# Nanobody substitutions against a CSD domain-containing protein

The target is a CSD domain-containing protein from Hyphomicrobiales: MTVTGTVAWLDLTKQFGFVALSNGYGDAFLHMSVLKEAGYVWLPRGTKVRVRIEQERGKQRVAEVLEIDTSTARPGENEPIQRKPKT

The starting nanobody, numbered sequentially along its chain: EVQLQASGGGLVQAGGSLRLSCAASRSIFDLPFLGWYRQAPGKQRELVASILEDDIITYPDSVKGRFAISRDNAENTVYLQMNSLKPEDTAVYYCNTVNPRGREFWGQGTQVTVSS

All structures and changes in binding described here are computational predictions, with no measurement to confirm them.

Candidate 1. P32R and F33L alter the nanobody's CDR1, where Pro32 rests on target Phe16 and Phe18, and Phe33 on target Lys14 and Phe16. The pair is predicted to be harmful and is dropped. No reliable binding arrangement emerges, perhaps because a long, charged arginine and a smaller leucine fit these aromatic rings poorly.

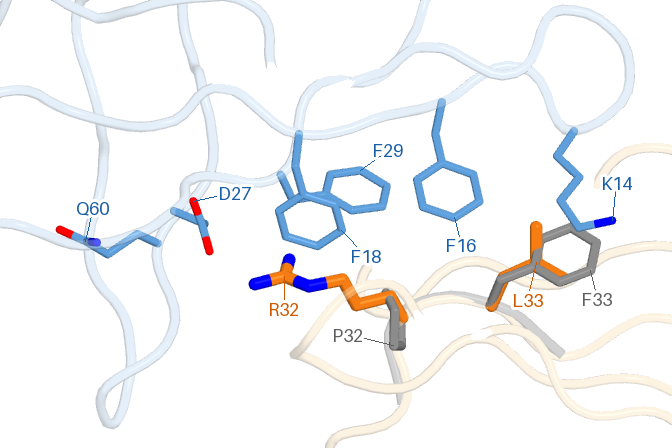
P32R and F33L overlaid on the earlier pose near target Phe16 and Phe18, with old side chains gray, new ones orange and target residues blue. Only one of the repeated predictions is pictured each time, with dashes for its possible hydrogen bonds; only those that persist from model to model count as bonds in the text.

Candidate 2. R101P and G102Y replace two CDR3 residues that only graze target Trp9. The calculation disfavors the result, and the starting design stays. The nanobody cannot be placed with confidence; adding a proline while removing a flexible glycine may distort the loop.

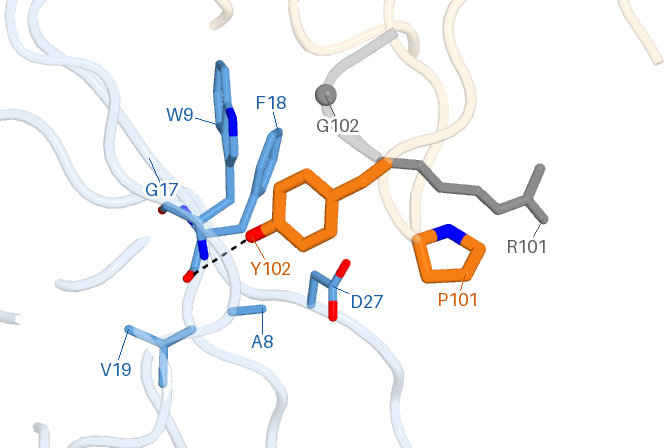
R101P and G102Y near target Trp9 and Phe18.

Candidate 3. N96D and E104P change two CDR3 partners of target Lys14: Asn96 hydrogen-bonds to it, and Glu104 forms a salt bridge while lying near the like-charged target Asp11. This candidate is inferior by the score and is set aside. Its position is uncertain, but proline cannot form the salt bridge, which may contribute.

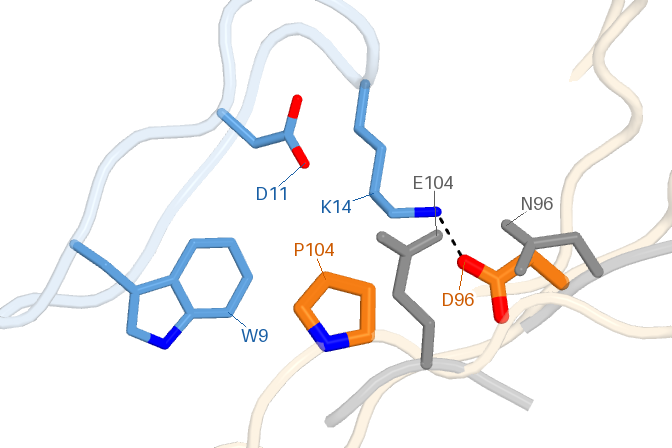
N96D and E104P near target Asp11 and Lys14.

Candidate 4. D30N changes a CDR1 residue lying against target Lys59. P100R replaces a CDR3 proline that touches target Phe18 and hydrogen-bonds through its backbone to target Trp9. The modelled interaction gets stronger, making this the best design so far. Arg100 keeps both contacts and adds a salt bridge to target Asp27, while Asn30 only brushes Lys59. The new charge pair is a plausible cause, though neither substitution is tested alone.

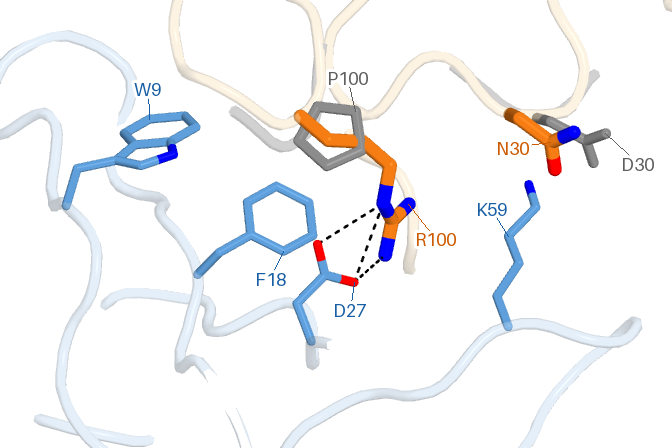
D30N and P100R with target Trp9, Phe18, Asp27 and Lys59.

Candidate 5. I56L changes a CDR2 residue touching target His31, and R101K one at the edge of target Trp9. Together they are predicted to be neutral and are not kept. The contacts stay the same, as might be expected when each side chain retains its chemical character.

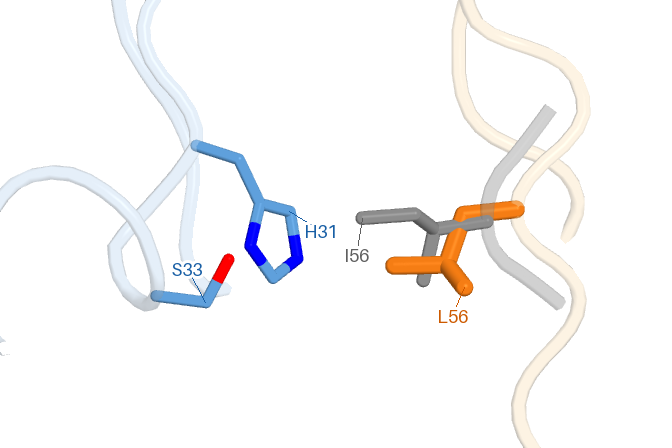
I56L beside target His31 and Ser33.

Candidate 6. D54Y replaces a CDR2 aspartate resting on target Phe29, and G102R the glycine skimming target Trp9. The pair is predicted to be beneficial, and both substitutions carry forward. Tyr54 lies against target Phe29 and Arg61. Arg102 covers Trp9, hydrogen-bonds to the backbone of target Leu10 and forms a salt bridge with target Asp11. Both larger side chains reach more of the target, so either could explain the gain.

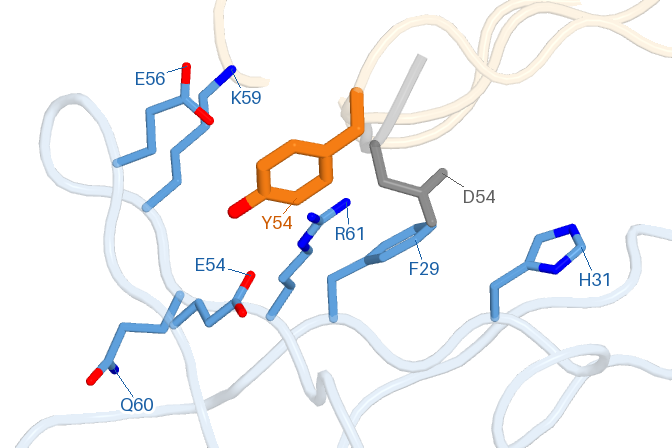
D54Y among target Phe29, Lys59, Gln60 and Arg61.

Candidate 7. F29N removes a CDR1 ring that leans on target Lys59, at a position whose backbone also hydrogen-bonds to that lysine. R100H removes the arginine paired with target Asp27. The score is essentially unchanged, so neither is adopted. Asn29 hardly reaches Lys59, and His100 loses the salt bridge but holds target Trp9 and Phe18. The Asp27 bridge therefore seems dispensable here.

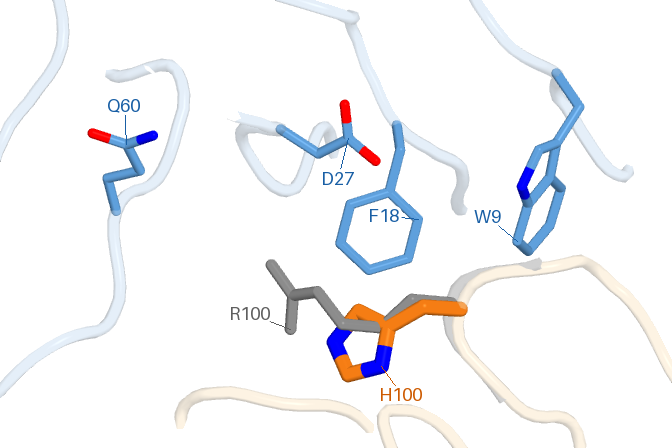
R100H with target Trp9, Phe18 and Asp27.

Candidate 8. Y54K and I56S replace CDR2 residues that both touch target Phe29, with Tyr54 also on target Arg61 and Ile56 on target His31. The modelled interaction gets much weaker, and the pair is discarded. Lys54 touches target Glu56 but brings positive charge close to Arg61, and Ser56 scarcely reaches His31. Both leave target Phe29, so lost packing and repulsion probably combine.

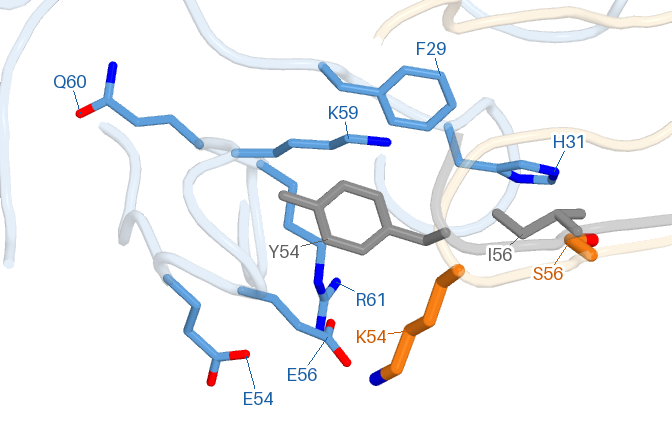
Y54K and I56S near target Phe29, His31, Glu56 and Arg61.

Candidate 9. E53R reverses the charge of a CDR2 residue lying on target Phe29 and Lys59. R102G removes the arginine that engages target Trp9, Leu10 and Asp11. The combination is predicted to be harmless, with no gain to carry forward. Arg53 keeps the same neighbors, Gly102 gives up nearly everything, and nanobody Asn30 gains a hydrogen bond to Lys59. Either the changes offset each other or Arg102 matters less than its contacts suggest.

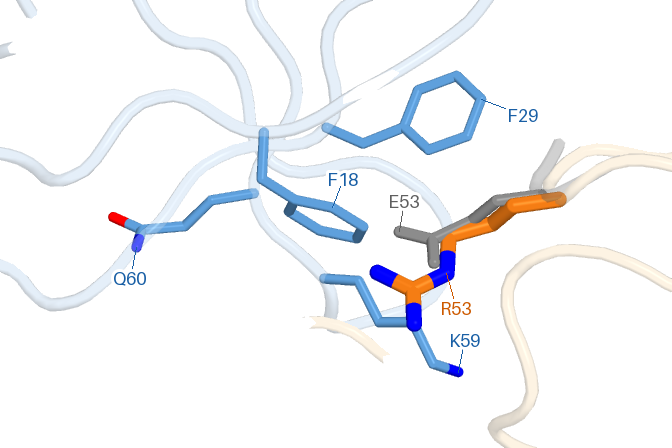
E53R beside target Phe29 and Lys59.

Candidate 10. I56L returns, at a position now touching target Phe29 and His31, alongside E104L, which removes the salt-bridge partner of target Lys14. The calculation strongly disfavors this candidate, and it is dropped. No trustworthy pose is found. Since I56L was tolerated in candidate 5, the loss of Glu104 is the likelier cause.

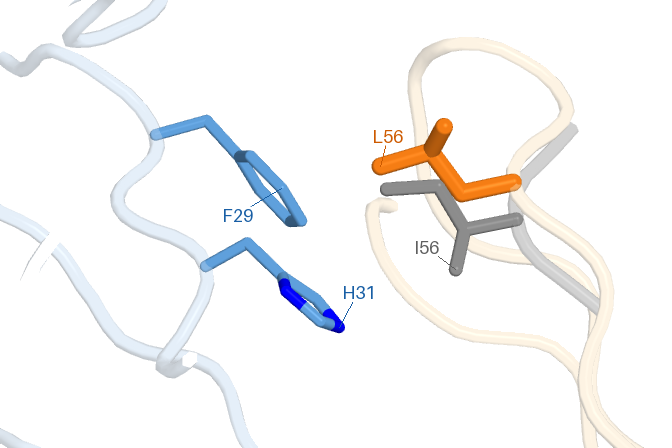
I56L near target Phe29 and His31.

Candidate 11. F29Y adds a hydroxyl to the nanobody ring on target Lys59, and I56H replaces the isoleucine on target Phe29 and His31. Superior by the score, this becomes the best design so far. Tyr29 contacts target Arg57 and Lys59 and hydrogen-bonds to the Arg57 backbone, while His56 keeps both neighbors. Nanobody Pro32 also reaches target Phe29, and Tyr54 reaches Lys59, although hydrogen bonds to target Lys14 and Leu10 are lost. Broader packing may account for the gain.

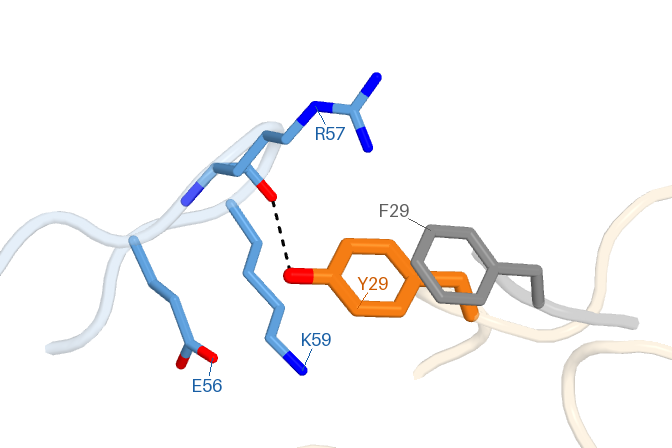
F29Y beside target Glu56, Arg57 and Lys59.

Candidate 12. L52I changes a CDR2 leucine on target Phe16 and Phe29. Y54D removes the tyrosine now spanning target Phe29, Lys59, Gln60 and Arg61, with a hydrogen bond to the Gln60 backbone. The pair is predicted to be deleterious and is not retained. Ile52 keeps its contacts, while Asp54 forms salt bridges with target Arg57 and Lys59. These exposed charge pairs apparently cannot replace the ring's broad packing.

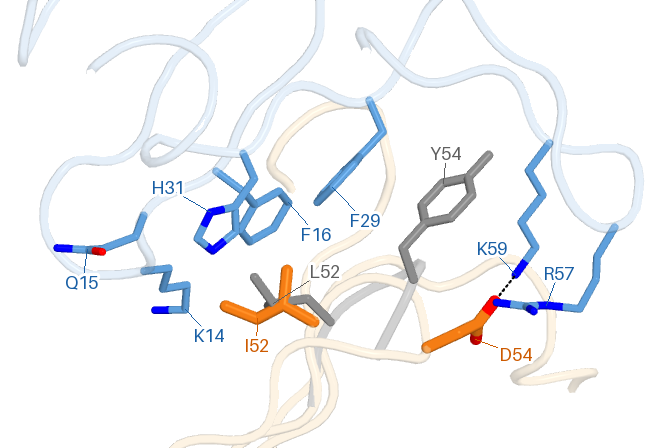
L52I and Y54D with target Phe16, Phe29, Arg57 and Lys59.

Candidate 13. F33W enlarges the nanobody ring on target Lys14 and Phe16, and N99T alters a CDR3 residue glancing off target Trp9. The calculation has no clear preference, so the best design so far stands. Both new residues reproduce the old contacts, suggesting that position 33 has room for a larger ring but little use for it.

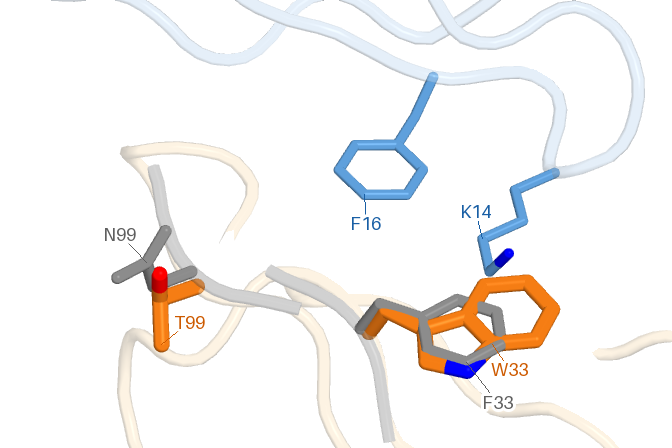
F33W and N99T, with target Lys14 and Phe16 drawn.

Candidate 14. F33W, again at target Lys14 and Phe16, joins L52I at the leucine on target Phe16 and Phe29. The predicted effect is neutral, and neither is kept. Trp33 holds its neighbors, and Ile52 adds target His31. This tolerance of isoleucine points to Y54D as the main problem in candidate 12.

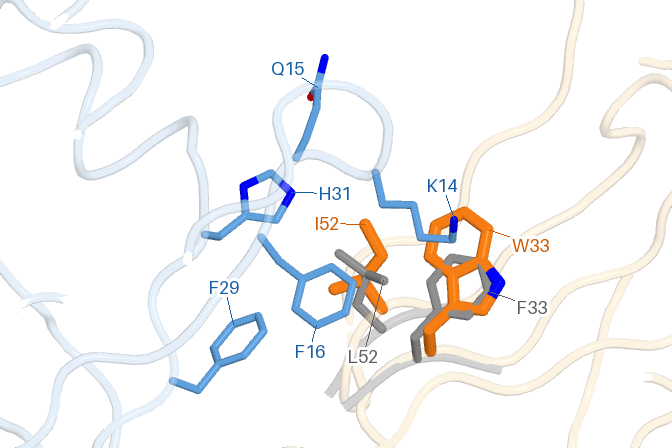
F33W and L52I near target Lys14, Phe16, Phe29 and His31.

Candidate 15. Y29V removes the nanobody tyrosine on target Arg57 and Lys59, while N99M changes the residue grazing target Trp9. The pair is far inferior by the score and is abandoned. Val29 loses Arg57 and barely meets Lys59, and Met99 adds nothing. Losing the ring may matter, but asparagine was tolerated at 29 in candidate 7, so valine's branched shape or the methionine could also be responsible.

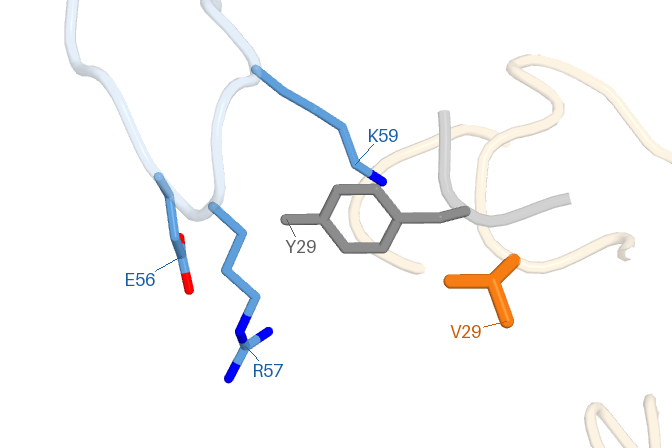
Y29V near target Arg57 and Lys59.

Candidate 16. L52V and E53S shorten adjacent CDR2 residues that both touch target Phe29, with Leu52 also on target Phe16 and Glu53 on target Lys59. The modelled interaction weakens, and the previous residues stay. Val52 keeps both rings and adds target His31; Ser53 trades Lys59 for a hydrogen bond to target Arg61. Nanobody Tyr54 loses target Phe29, and Tyr29 loses Lys59 and its hydrogen bond to target Arg57, suggesting that the shorter side chains unsettle their neighbors.

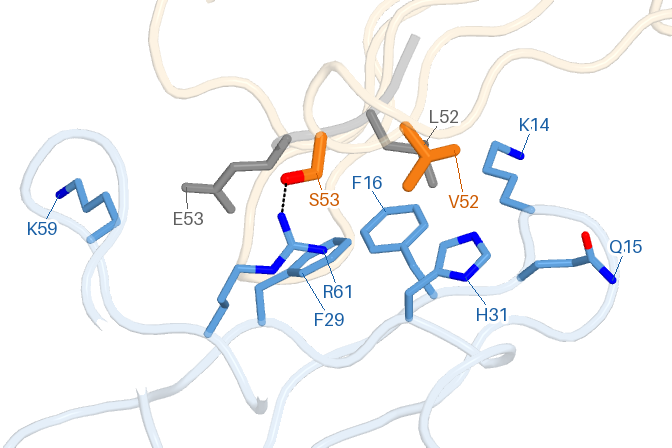
L52V and E53S with target Phe16, Phe29, Lys59 and Arg61.

Candidate 17. Y54R replaces the tyrosine spanning target Phe29 and Lys59 through Arg61, and R102K the arginine on target Trp9 and Asp11. The pair is predicted to be very harmful and goes no further. Arg54 loses the packing and sits near the like-charged target Arg57, while Lys102 keeps Trp9 without the salt bridge. Given candidates 8 and 9, positive charge at 54 is the stronger suspect.

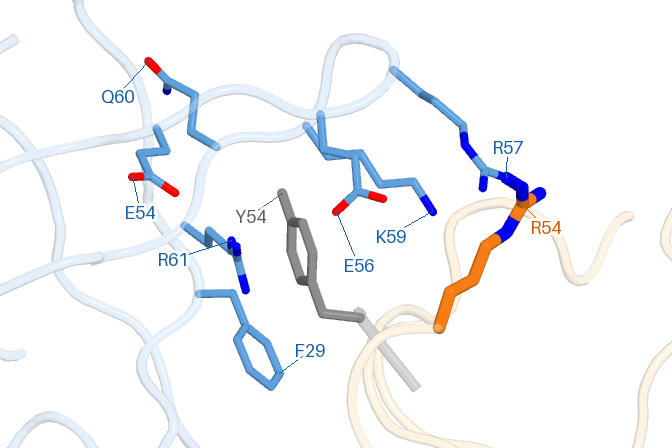
Y54R near target Phe29, Arg57, Lys59 and Arg61.

Candidate 18. R100D and E104I remove the nanobody's salt-bridge partners for target Asp27 and Lys14, respectively; Arg100 also contacts target Trp9 and Phe18. The calculation heavily disfavors the pair, which is discarded. The pose is unresolved, but Asp100 could repel Asp27, and Ile104 offers Lys14 no countercharge.

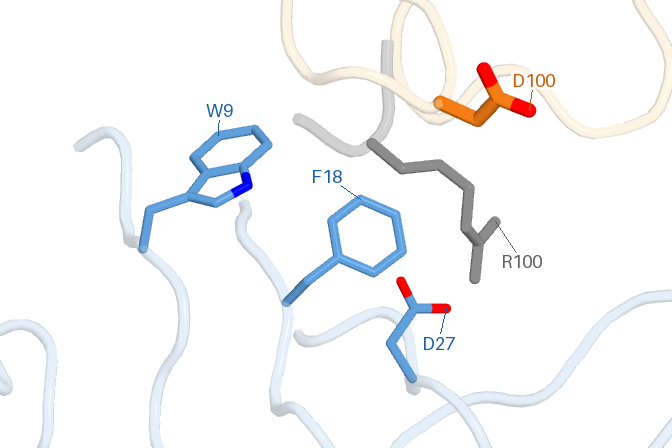
R100D overlaid on the earlier pose beside target Trp9, Phe18 and Asp27.

Candidate 19. R100Q and R102F replace both CDR3 arginines flanking target Trp9, one paired with target Asp27 and the other with target Asp11. The modelled interaction is much weaker, so neither is adopted. No dependable arrangement is found. Each arginine was replaceable in an earlier pairing, so losing both may be too much, or these particular replacements may fit poorly.

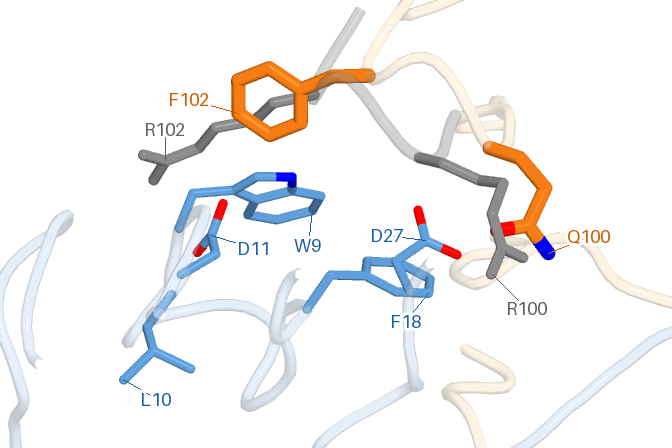
R100Q and R102F overlaid on the earlier pose near target Trp9, Asp11 and Asp27.

The best design overall is candidate 11, carrying F29Y, D30N, D54Y, I56H, P100R and G102R: EVQLQASGGGLVQAGGSLRLSCAASRSIYNLPFLGWYRQAPGKQRELVASILEYDHITYPDSVKGRFAISRDNAENTVYLQMNSLKPEDTAVYYCNTVNRRRREFWGQGTQVTVSS

It is far superior to the start by the score, and its predicted interface is moderately confident.

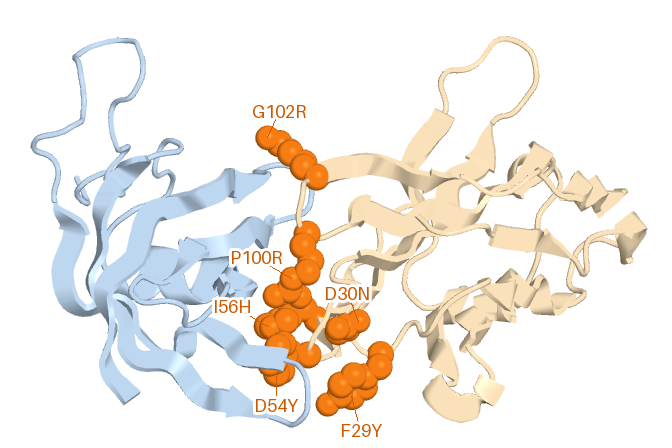
The final complex, with the target pale blue, the nanobody pale orange and side chains that differ from the start as orange spheres.

The predictions favor covering the target's exposed aromatic residues and pairing with the charges around them, although paired substitutions leave individual contributions uncertain. Over target Phe16, Phe18 and Phe29, they favor nanobody Pro32, an aromatic residue at 33 and leucine or isoleucine at 52, with a long side chain at 53 and His56 reaching target His31. Along target Arg57 through Arg61, they favor tyrosines at nanobody positions 29 and 54, whose rings can lie against long side chains while the residues hydrogen-bond to the backbone. In CDR3, they favor Glu104 opposite target Lys14, and arginines at 100 and 102 that contact target Trp9 and pair with target Asp27 and Asp11.

The calculations argue against a charged residue at nanobody position 54, especially a positive one, and against replacing Glu104 with a nonpolar residue. They also disfavor shortening 52 and 53 together or giving up both of the arginines at 100 and 102.